# Nanobody design against a single-stranded DNA-binding protein

The target is a single-stranded DNA-binding protein from a Deltaproteobacteria bacterium.

Target sequence: MFYFNRIILAGRVLENPEIRYTRKGSVVCLFSLWLKETGMKELEGVKNEFKIPIIAIGSGEDFVKAINKGDNLFVEGSLLKRIWEKEGVLKEEAVVLAKKIITIKGGKNVEPEKSG

Starting nanobody, numbered sequentially along the chain: QVQLQESGGGLVQPGGSLRLSCAASGLEDGWEVMSWYRQAPGKERELVATTDNVFGRTQYADSVKGRFTISRDNAKNTVSLQMNSLKPEDTAVYYCNLNLITADGASNYWGQGTQVTVSS

The predicted pose of the binder on its target:
Amino acid sequence: MFYFNRIILAGRVLENPEIRYTRKGSVVCLFSLWLKETGMKELEGVKNEFKIPIIAIGSGEDFVKAINKGDNLFVEGSLLKRIWEKEGVLKEEAVVLAKKIITIKGGKNVEPEKSG
Amino acid sequence: QVQLQESGGGLVQPGGSLRLSCAASGLEDGWEVMSWYRQAPGKERELVATTDNVFGRTQYADSVKGRFTISRDNAKNTVSLQMNSLKPEDTAVYYCNLNLITADGASNYWGQGTQVTVSS
Repeated sequence: MFYFNRIILAGRVLENPEIRYTRKGSVVCLFSLWLKETGMKELEGVKNEFKIPIIAIGSGEDFVKAINKGDNLFVEGSLLKRIWEKEGVLKEEAVVLAKKIITIKGGKNVEPEKSG
Repeated sequence: QVQLQESGGGLVQPGGSLRLSCAASGLEDGWEVMSWYRQAPGKERELVATTDNVFGRTQYADSVKGRFTISRDNAKNTVSLQMNSLKPEDTAVYYCNLNLITADGASNYWGQGTQVTVSS
């Protein structure tokens, strides 16, 4: 029996993350990433734009400071399902457990200028 | 080794009350989402109530809102389900469930179940 579960995304942060801490100080960070599939024309019953919840758990606060509403992120992680409540009703939804998050500022990586 | 130990089930008359408890041991540090599910004979297991150790969110199935209360004792790593105004429809095996989410992944654990019978 083979299992493989990896998801790779790039998208925009829809709201400032909800941030909490475990008893031993690990950060639990929850936010939504807006995704858009470009180049897709017509495909009945398929949304080209949608959001997906991202869960990030990590040590230290550095990655928390790097995530703000409107940021463009690269996210690598695993796809999970969770149960949550919407307006008093329990629902099941897909969520990504992030293993790697990179903030993309200005849409490009720029090498540092060298000084003599 | 993660272990979930349930207690508090039994026989009760309609309108009565019971309190279920679930003690968790052997946990790594993480986001602990603890839930009670129930399964009546011939039916699928259904979610009853859930809570977590980080955000403090509590959620209930519509069928138990106002009658059941889930609570958590962080010092003892226990979750309780106070069941009031019990009805025959609440008769089921009740299961404790833990979803433990860490930086490395998510793990799911089930208790052995405890029988609740509401009958006159």

All structures and binding effects described here come from computation rather than measurement.

## Candidate 1

The p.Asp29Ser, p.Phe55Ser, p.Ala103Leu variant should bind the target far less tightly than its parent, the starting design. In the parent, Asp29 of CDR1 hydrogen-bonds to target Thr22 and Ser26, Phe55 of CDR2 lies against target Glu18, Arg20 and Val28, and Ala103 of CDR3 only grazes the target. Serine lacks both the aspartate's charge and the phenylalanine's broad face. Either loss could matter, but the variant has no reliable pose and no mutation can be singled out.

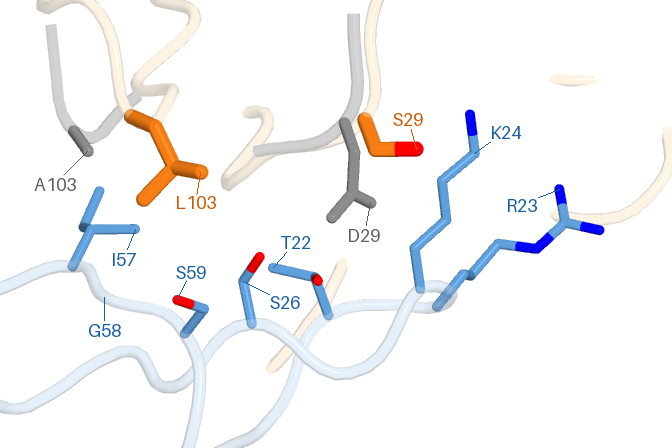
Mutations p.Ala103Leu and p.Asp29Ser laid onto the parent's pose, with old side chains gray, new ones orange and target residues, including Thr22, Ser26 and Ile57, blue. In every panel, a dashed line is a polar contact in that particular model; the text counts only contacts that most of the models share.

## Candidate 2

Against the target, the p.Val54Ala, p.Phe55Gln, p.Asp104Ile variant is predicted to perform worse than the parent. Binder Val54 and Phe55 normally cover target Arg20 and Val28, while the backbone of Asp104 in CDR3 hydrogen-bonds to target Lys99. Shrinking one CDR2 side chain and making its neighbor polar plausibly weakens that nonpolar cover, although the new pose is too uncertain to show it.

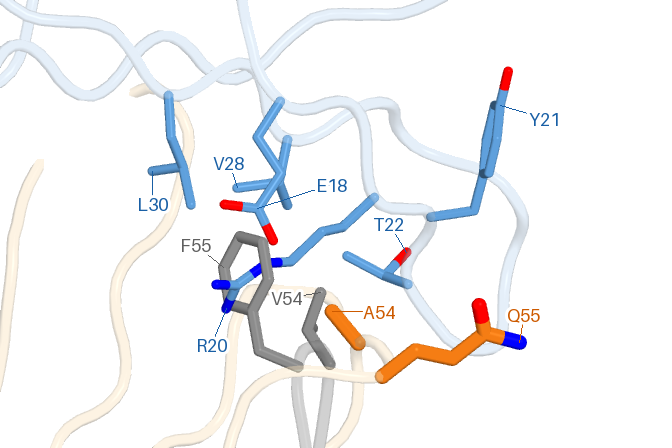
Mutations p.Phe55Gln and p.Val54Ala with target Glu18, Arg20 and Val28.

## Candidate 3

With p.Gly105Arg, computed binding comes out about equal to the parent's. This CDR3 glycine skims target Leu97 and Lys99, and arginine merely brushes Leu97. Elsewhere, binder Gln59 loses contact with target Leu90, and binder Lys65 loses a hydrogen bond to the target's Gly88 backbone. The long, charged side chain seems to find no useful partner, and the parent stays.

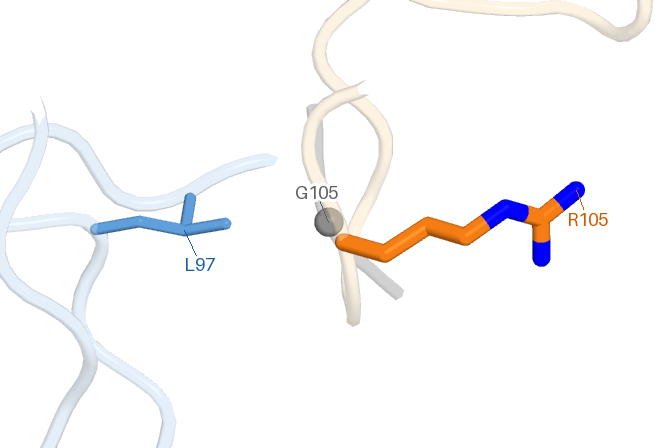
Mutation p.Gly105Arg beside target Leu97.

## Candidate 4

The p.Trp31Glu, p.Val33Tyr form of the binder is expected to grip the target less tightly. Both sites are in CDR1, where Trp31 rests on target Val28 and Ile55 and Val33 makes no lasting contact. A carboxylate suits that hydrophobic patch poorly, which may explain the decline, but without a dependable pose the tyrosine's part is unknown.

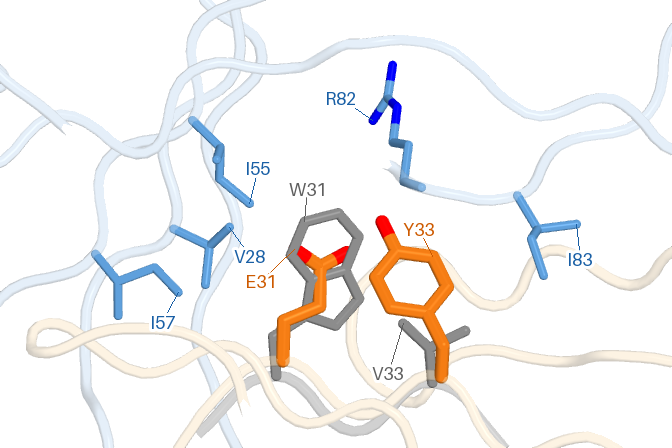
Mutations p.Trp31Glu and p.Val33Tyr with target Val28, Ile55 and Arg82.

## Candidate 5

The p.Glu28Asp, p.Val54Leu variant should bind more tightly than the parent. Binder position 28, in CDR1, has no stable contact before or after. Leu54 keeps valine's contacts with target Arg20 and Val28, reaches Thr22 as well, and adds a backbone hydrogen bond to Arg20. Binder Asp29, Gln59 and Lys65 each give up a contact. The longer leucine probably fills the site better, though it is not tested alone. Both mutations pass into the new parent.

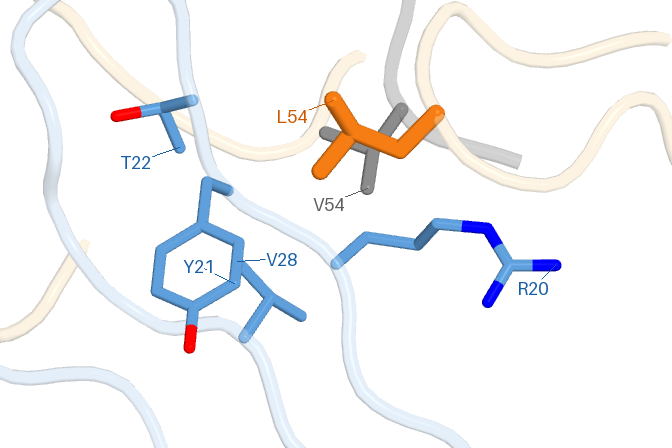
Mutation p.Val54Leu with target Arg20, Thr22 and Val28.

## Candidate 6

Against the target, p.Asp29Glu performs worse than the parent in the prediction. Binder Asp29 hydrogen-bonds to target Thr22 and to the backbone of the Arg23–Lys24 loop. Glutamate keeps the bonds to Thr22 and Lys24, but loses the Arg23 bond and the close packing on Thr22. Since the charge is unchanged, the extra methylene group apparently spoils the fit.

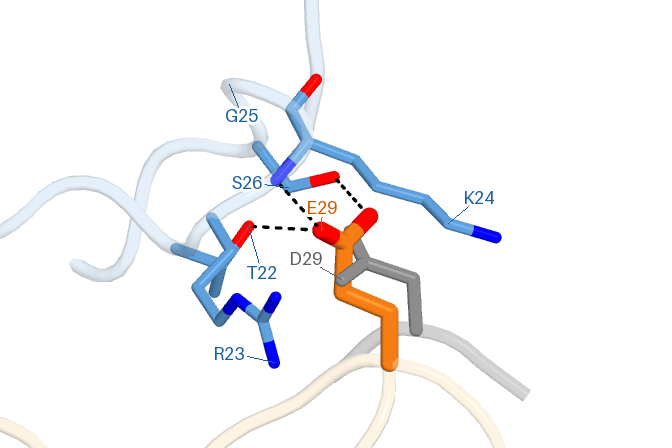
Mutation p.Asp29Glu beside target Thr22, Arg23 and Lys24.

## Candidate 7

With p.Trp31Tyr and p.Phe55Ser, modelled binding comes out much weaker than for the parent. There, binder Trp31 contacts target Val28, Leu30 and Ile55, while binder Phe55 contacts Arg20, Val28 and Leu30. The mutations shrink one ring system and remove the other over a shared hydrophobic patch. No trustworthy pose emerges, and this candidate alone cannot separate their effects.

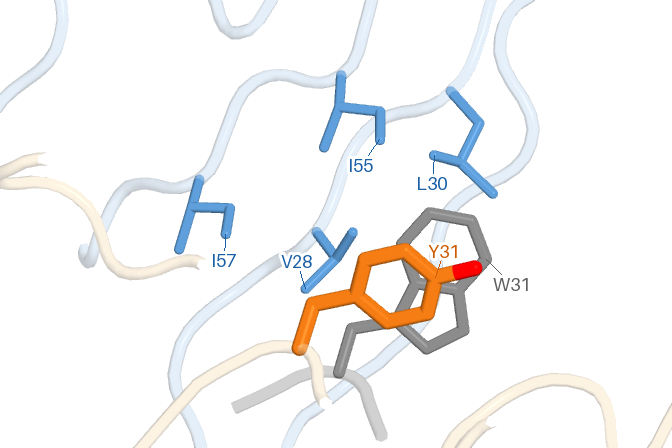
Mutation p.Trp31Tyr with target Val28, Leu30 and Ile55.

## Candidate 8

The p.Phe55Leu form is predicted to grip the target far less tightly. The parent's ring sits against target Arg20, Val28 and Leu30, whereas the leucine variant cannot be placed with confidence. Leucine is also hydrophobic, so that property alone seems insufficient. The site probably needs a broad, flat ring, consistent with the declines of the candidates carrying serine or glutamine here.

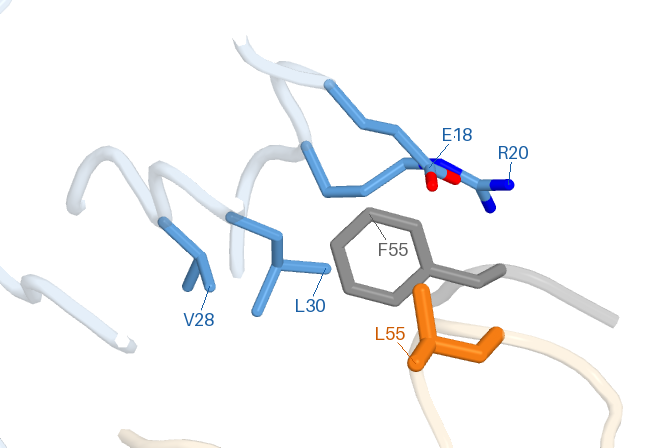
Mutation p.Phe55Leu with target Arg20, Val28 and Leu30.

## Candidate 9

The p.Leu54Val, p.Arg57Ser variant should bind less tightly than the parent. Arg57 of CDR2 forms a salt bridge with target Glu18, despite lying near the like-charged Arg82. Serine trades that bridge for a hydrogen bond to Arg82. The pose also shifts: Val54 keeps its backbone bond to target Arg20 but now packs against Leu30 and Ile55, and binder Phe55 slides from target Arg20 and Val28 to Ile55 and Arg82. The lost bridge, the shorter side chain at position 54, or both may be responsible.

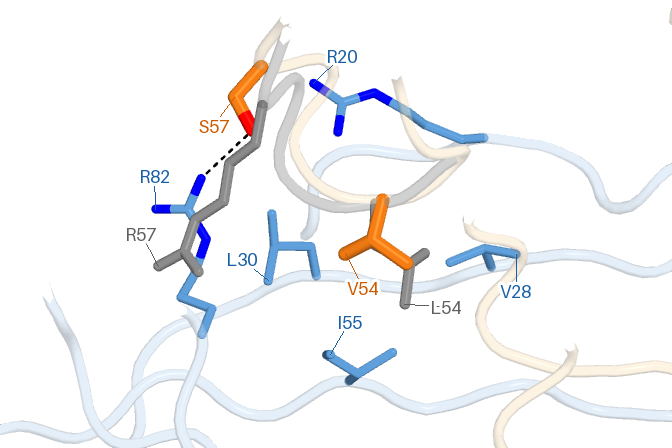
Mutations p.Leu54Val and p.Arg57Ser with target Arg20, Leu30, Ile55 and Arg82, the parent laid onto the new pose.

## Candidate 10

Against the target, p.Trp31Tyr alone is predicted to perform better than the parent. Tyrosine keeps tryptophan's contacts with target Val28 and Ile55 but no longer reaches Leu30. The contacts do not explain the gain; perhaps the smaller ring fits more easily. The result also points to p.Phe55Ser as the likely problem in candidate 7. This variant becomes the parent.

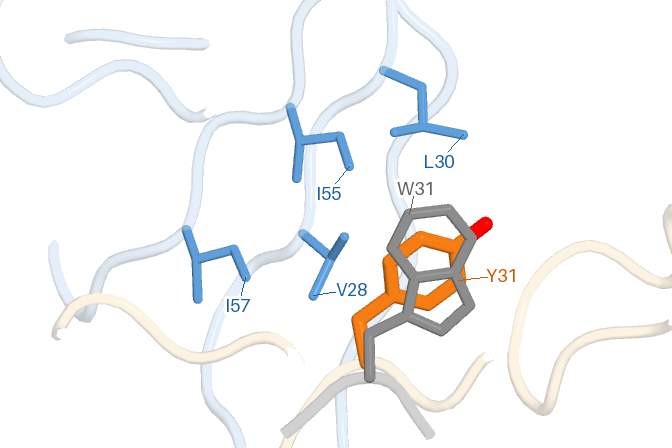
Mutation p.Trp31Tyr against target Val28, Leu30 and Ile55.

## Candidate 11

With p.Gly30Val and p.Asp104Val, predicted binding comes out far weaker than for the parent. Gly30 of CDR1 only just meets target Thr22, and binder Asp104 now only grazes target Lys99. Such light contacts do not account for the drop, and the variant's pose is unresolved. Branched valine might restrict a loop that needs glycine's flexibility, or the charge at position 104 might matter.

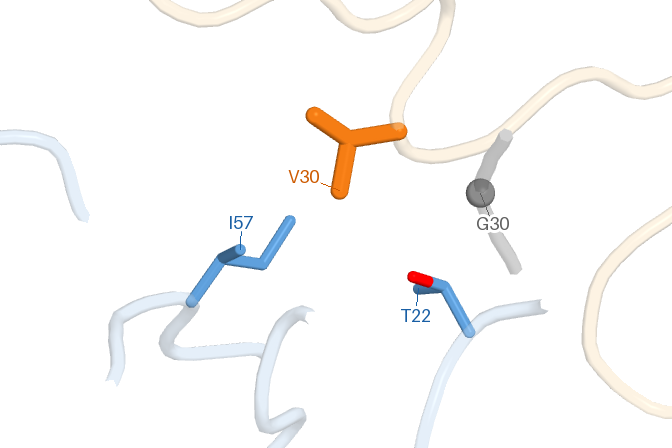
Mutation p.Gly30Val with target Thr22 and Ile57.

## Candidate 12

The p.Asp104Glu form is expected to grip the target about as tightly as the parent. Glutamate preserves the negative charge, and its backbone hydrogen-bonds to target Lys99, which aspartate had only skimmed. Meanwhile, binder Ala103 loses contact with target Ile57. The gain and loss may cancel, and the parent is kept.

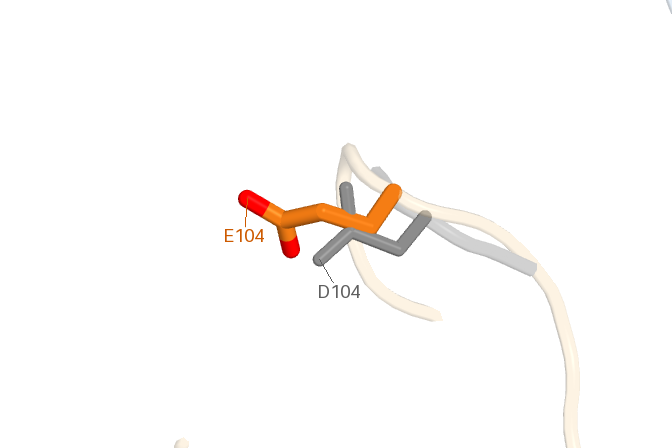
Mutation p.Asp104Glu, with no target residue close enough to be drawn.

## Candidate 13

The p.Gly30Asp, p.Tyr31Leu, p.Leu54Phe variant should bind far less tightly than the parent. It adds charge beside target Thr22, removes the ring lying on target Val28 and Ile55, and puts a bulkier group where leucine fits among target Arg20, Thr22 and Val28. Any of these could be disruptive, and no credible pose is available to distinguish them.

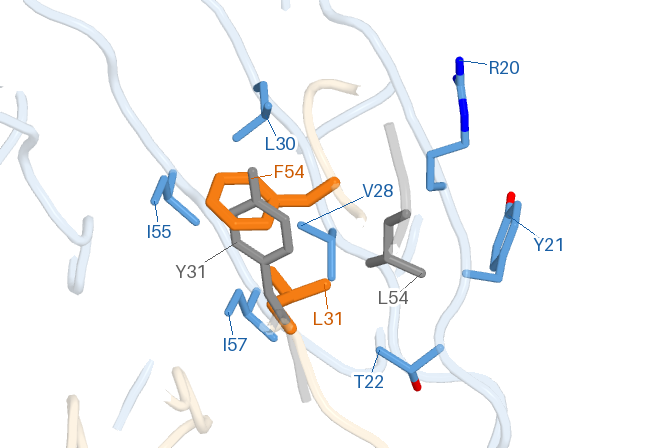
Mutations p.Leu54Phe and p.Tyr31Leu laid onto the parent's pose, with target Arg20, Thr22, Val28 and Ile55.

## Candidate 14

Against the target, the p.Val33Tyr, p.Gln59Ile, p.Asp104Glu variant performs better than the parent in the model. In CDR2, the parent's Gln59 rests only on target Leu90, while Ile59 also lies along Ile83, Trp84 and Glu85. Binder Val33 had settled against target Arg82, but tyrosine merely brushes Arg82 and Ile55. Glu104 repeats the exchange of contacts that was neutral in candidate 12. Isoleucine on a largely nonpolar surface is therefore the likeliest source of the gain, though it is not isolated. All three mutations enter the new parent.

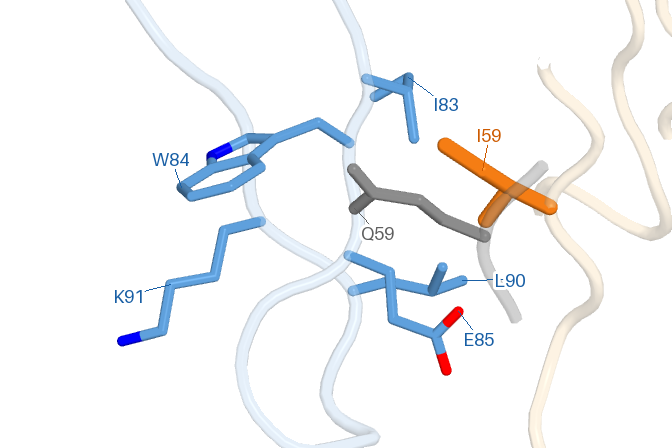
Mutation p.Gln59Ile with target Ile83, Trp84, Glu85 and Leu90.

## Candidate 15

With p.Tyr31Glu, computed binding comes out much weaker than for the parent. Glutamate abandons tyrosine's contacts with target Val28 and Ile55 for a salt bridge with Arg20, and the pose shifts. Binder Glu32 gains a bridge to target Arg23, but binder Leu54 loses its backbone bond to Arg20, and framework Leu47 leaves target Ile83. The new charge pairs apparently cannot repay the lost hydrophobic packing, in keeping with candidate 4.

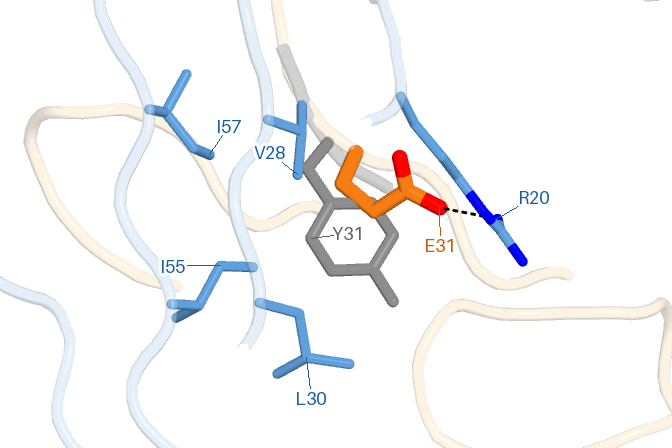
Mutation p.Tyr31Glu with target Arg20, Val28 and Ile55.

## Candidate 16

The p.Tyr33Asn form is predicted to grip the target about as tightly as the parent. Tyrosine only skirts target Ile55 and Arg82, and the smaller, polar asparagine makes no persistent contact. The ring thus seems dispensable, which strengthens the inference that Ile59 drives the gain in candidate 14. The parent keeps Tyr33.

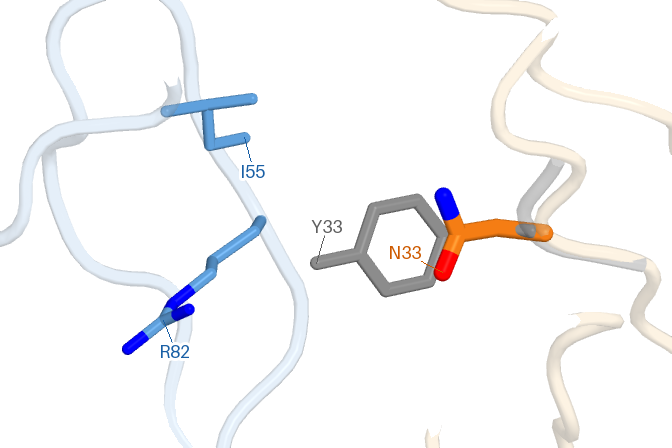
Mutation p.Tyr33Asn with target Ile55 and Arg82.

## The final design

Candidate 14 is the best overall, carrying p.Glu28Asp, p.Trp31Tyr, p.Val33Tyr, p.Val54Leu, p.Gln59Ile and p.Asp104Glu. It is predicted to bind far better than the starting nanobody, although confidence in its modelled interface is only moderate.

Final sequence: QVQLQESGGGLVQPGGSLRLSCAASGLDDGYEYMSWYRQAPGKERELVATTDNLFGRTIYADSVKGRFTISRDNAKNTVSLQMNSLKPEDTAVYYCNLNLITAEGASNYWGQGTQVTVSS

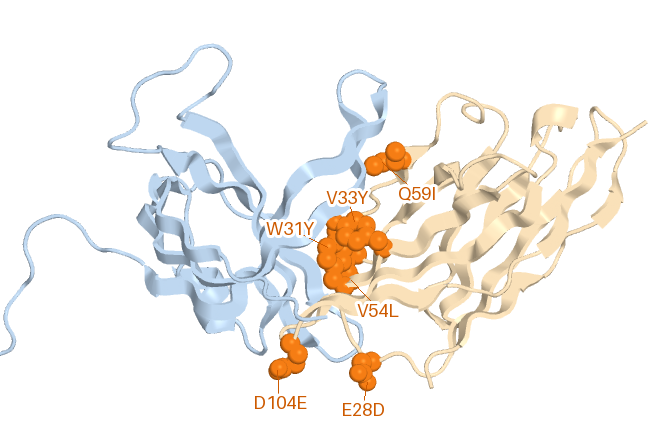
The whole final complex, with the target pale blue, the binder pale orange and side chains that differ from the start as orange spheres.

## What the target wants from a binder

The predictions favor close packing over target Arg20, Val28, Leu30 and Ile55, supplied by aromatic rings at binder positions 31 and 55 and probably leucine at 54. Tyrosine is preferred to tryptophan at 31, and phenylalanine to leucine at 55. A second patch, around target Ile83 and Leu90, appears to suit the binder's hydrophobic Ile59 and Leu47.

Among polar contacts, the predictions favor the short Asp29 against the target's Thr22–Lys24 segment. The final model also pairs binder Arg57 and Lys65 with target Glu18 and Glu85, and rests binder Ile101 and Ala106 on target Ile57, Leu97 and Leu80, though none of these is tested alone. Binder positions 33 and 105 tolerate the changes tried, and 104 accepts either acidic residue.

The predictions argue against removing the ring at binder position 55, placing glutamate at 31 or lengthening Asp29. Replacing Gly30 or Arg57, or making position 104 hydrophobic, also looks risky, although that evidence comes only from combined mutations.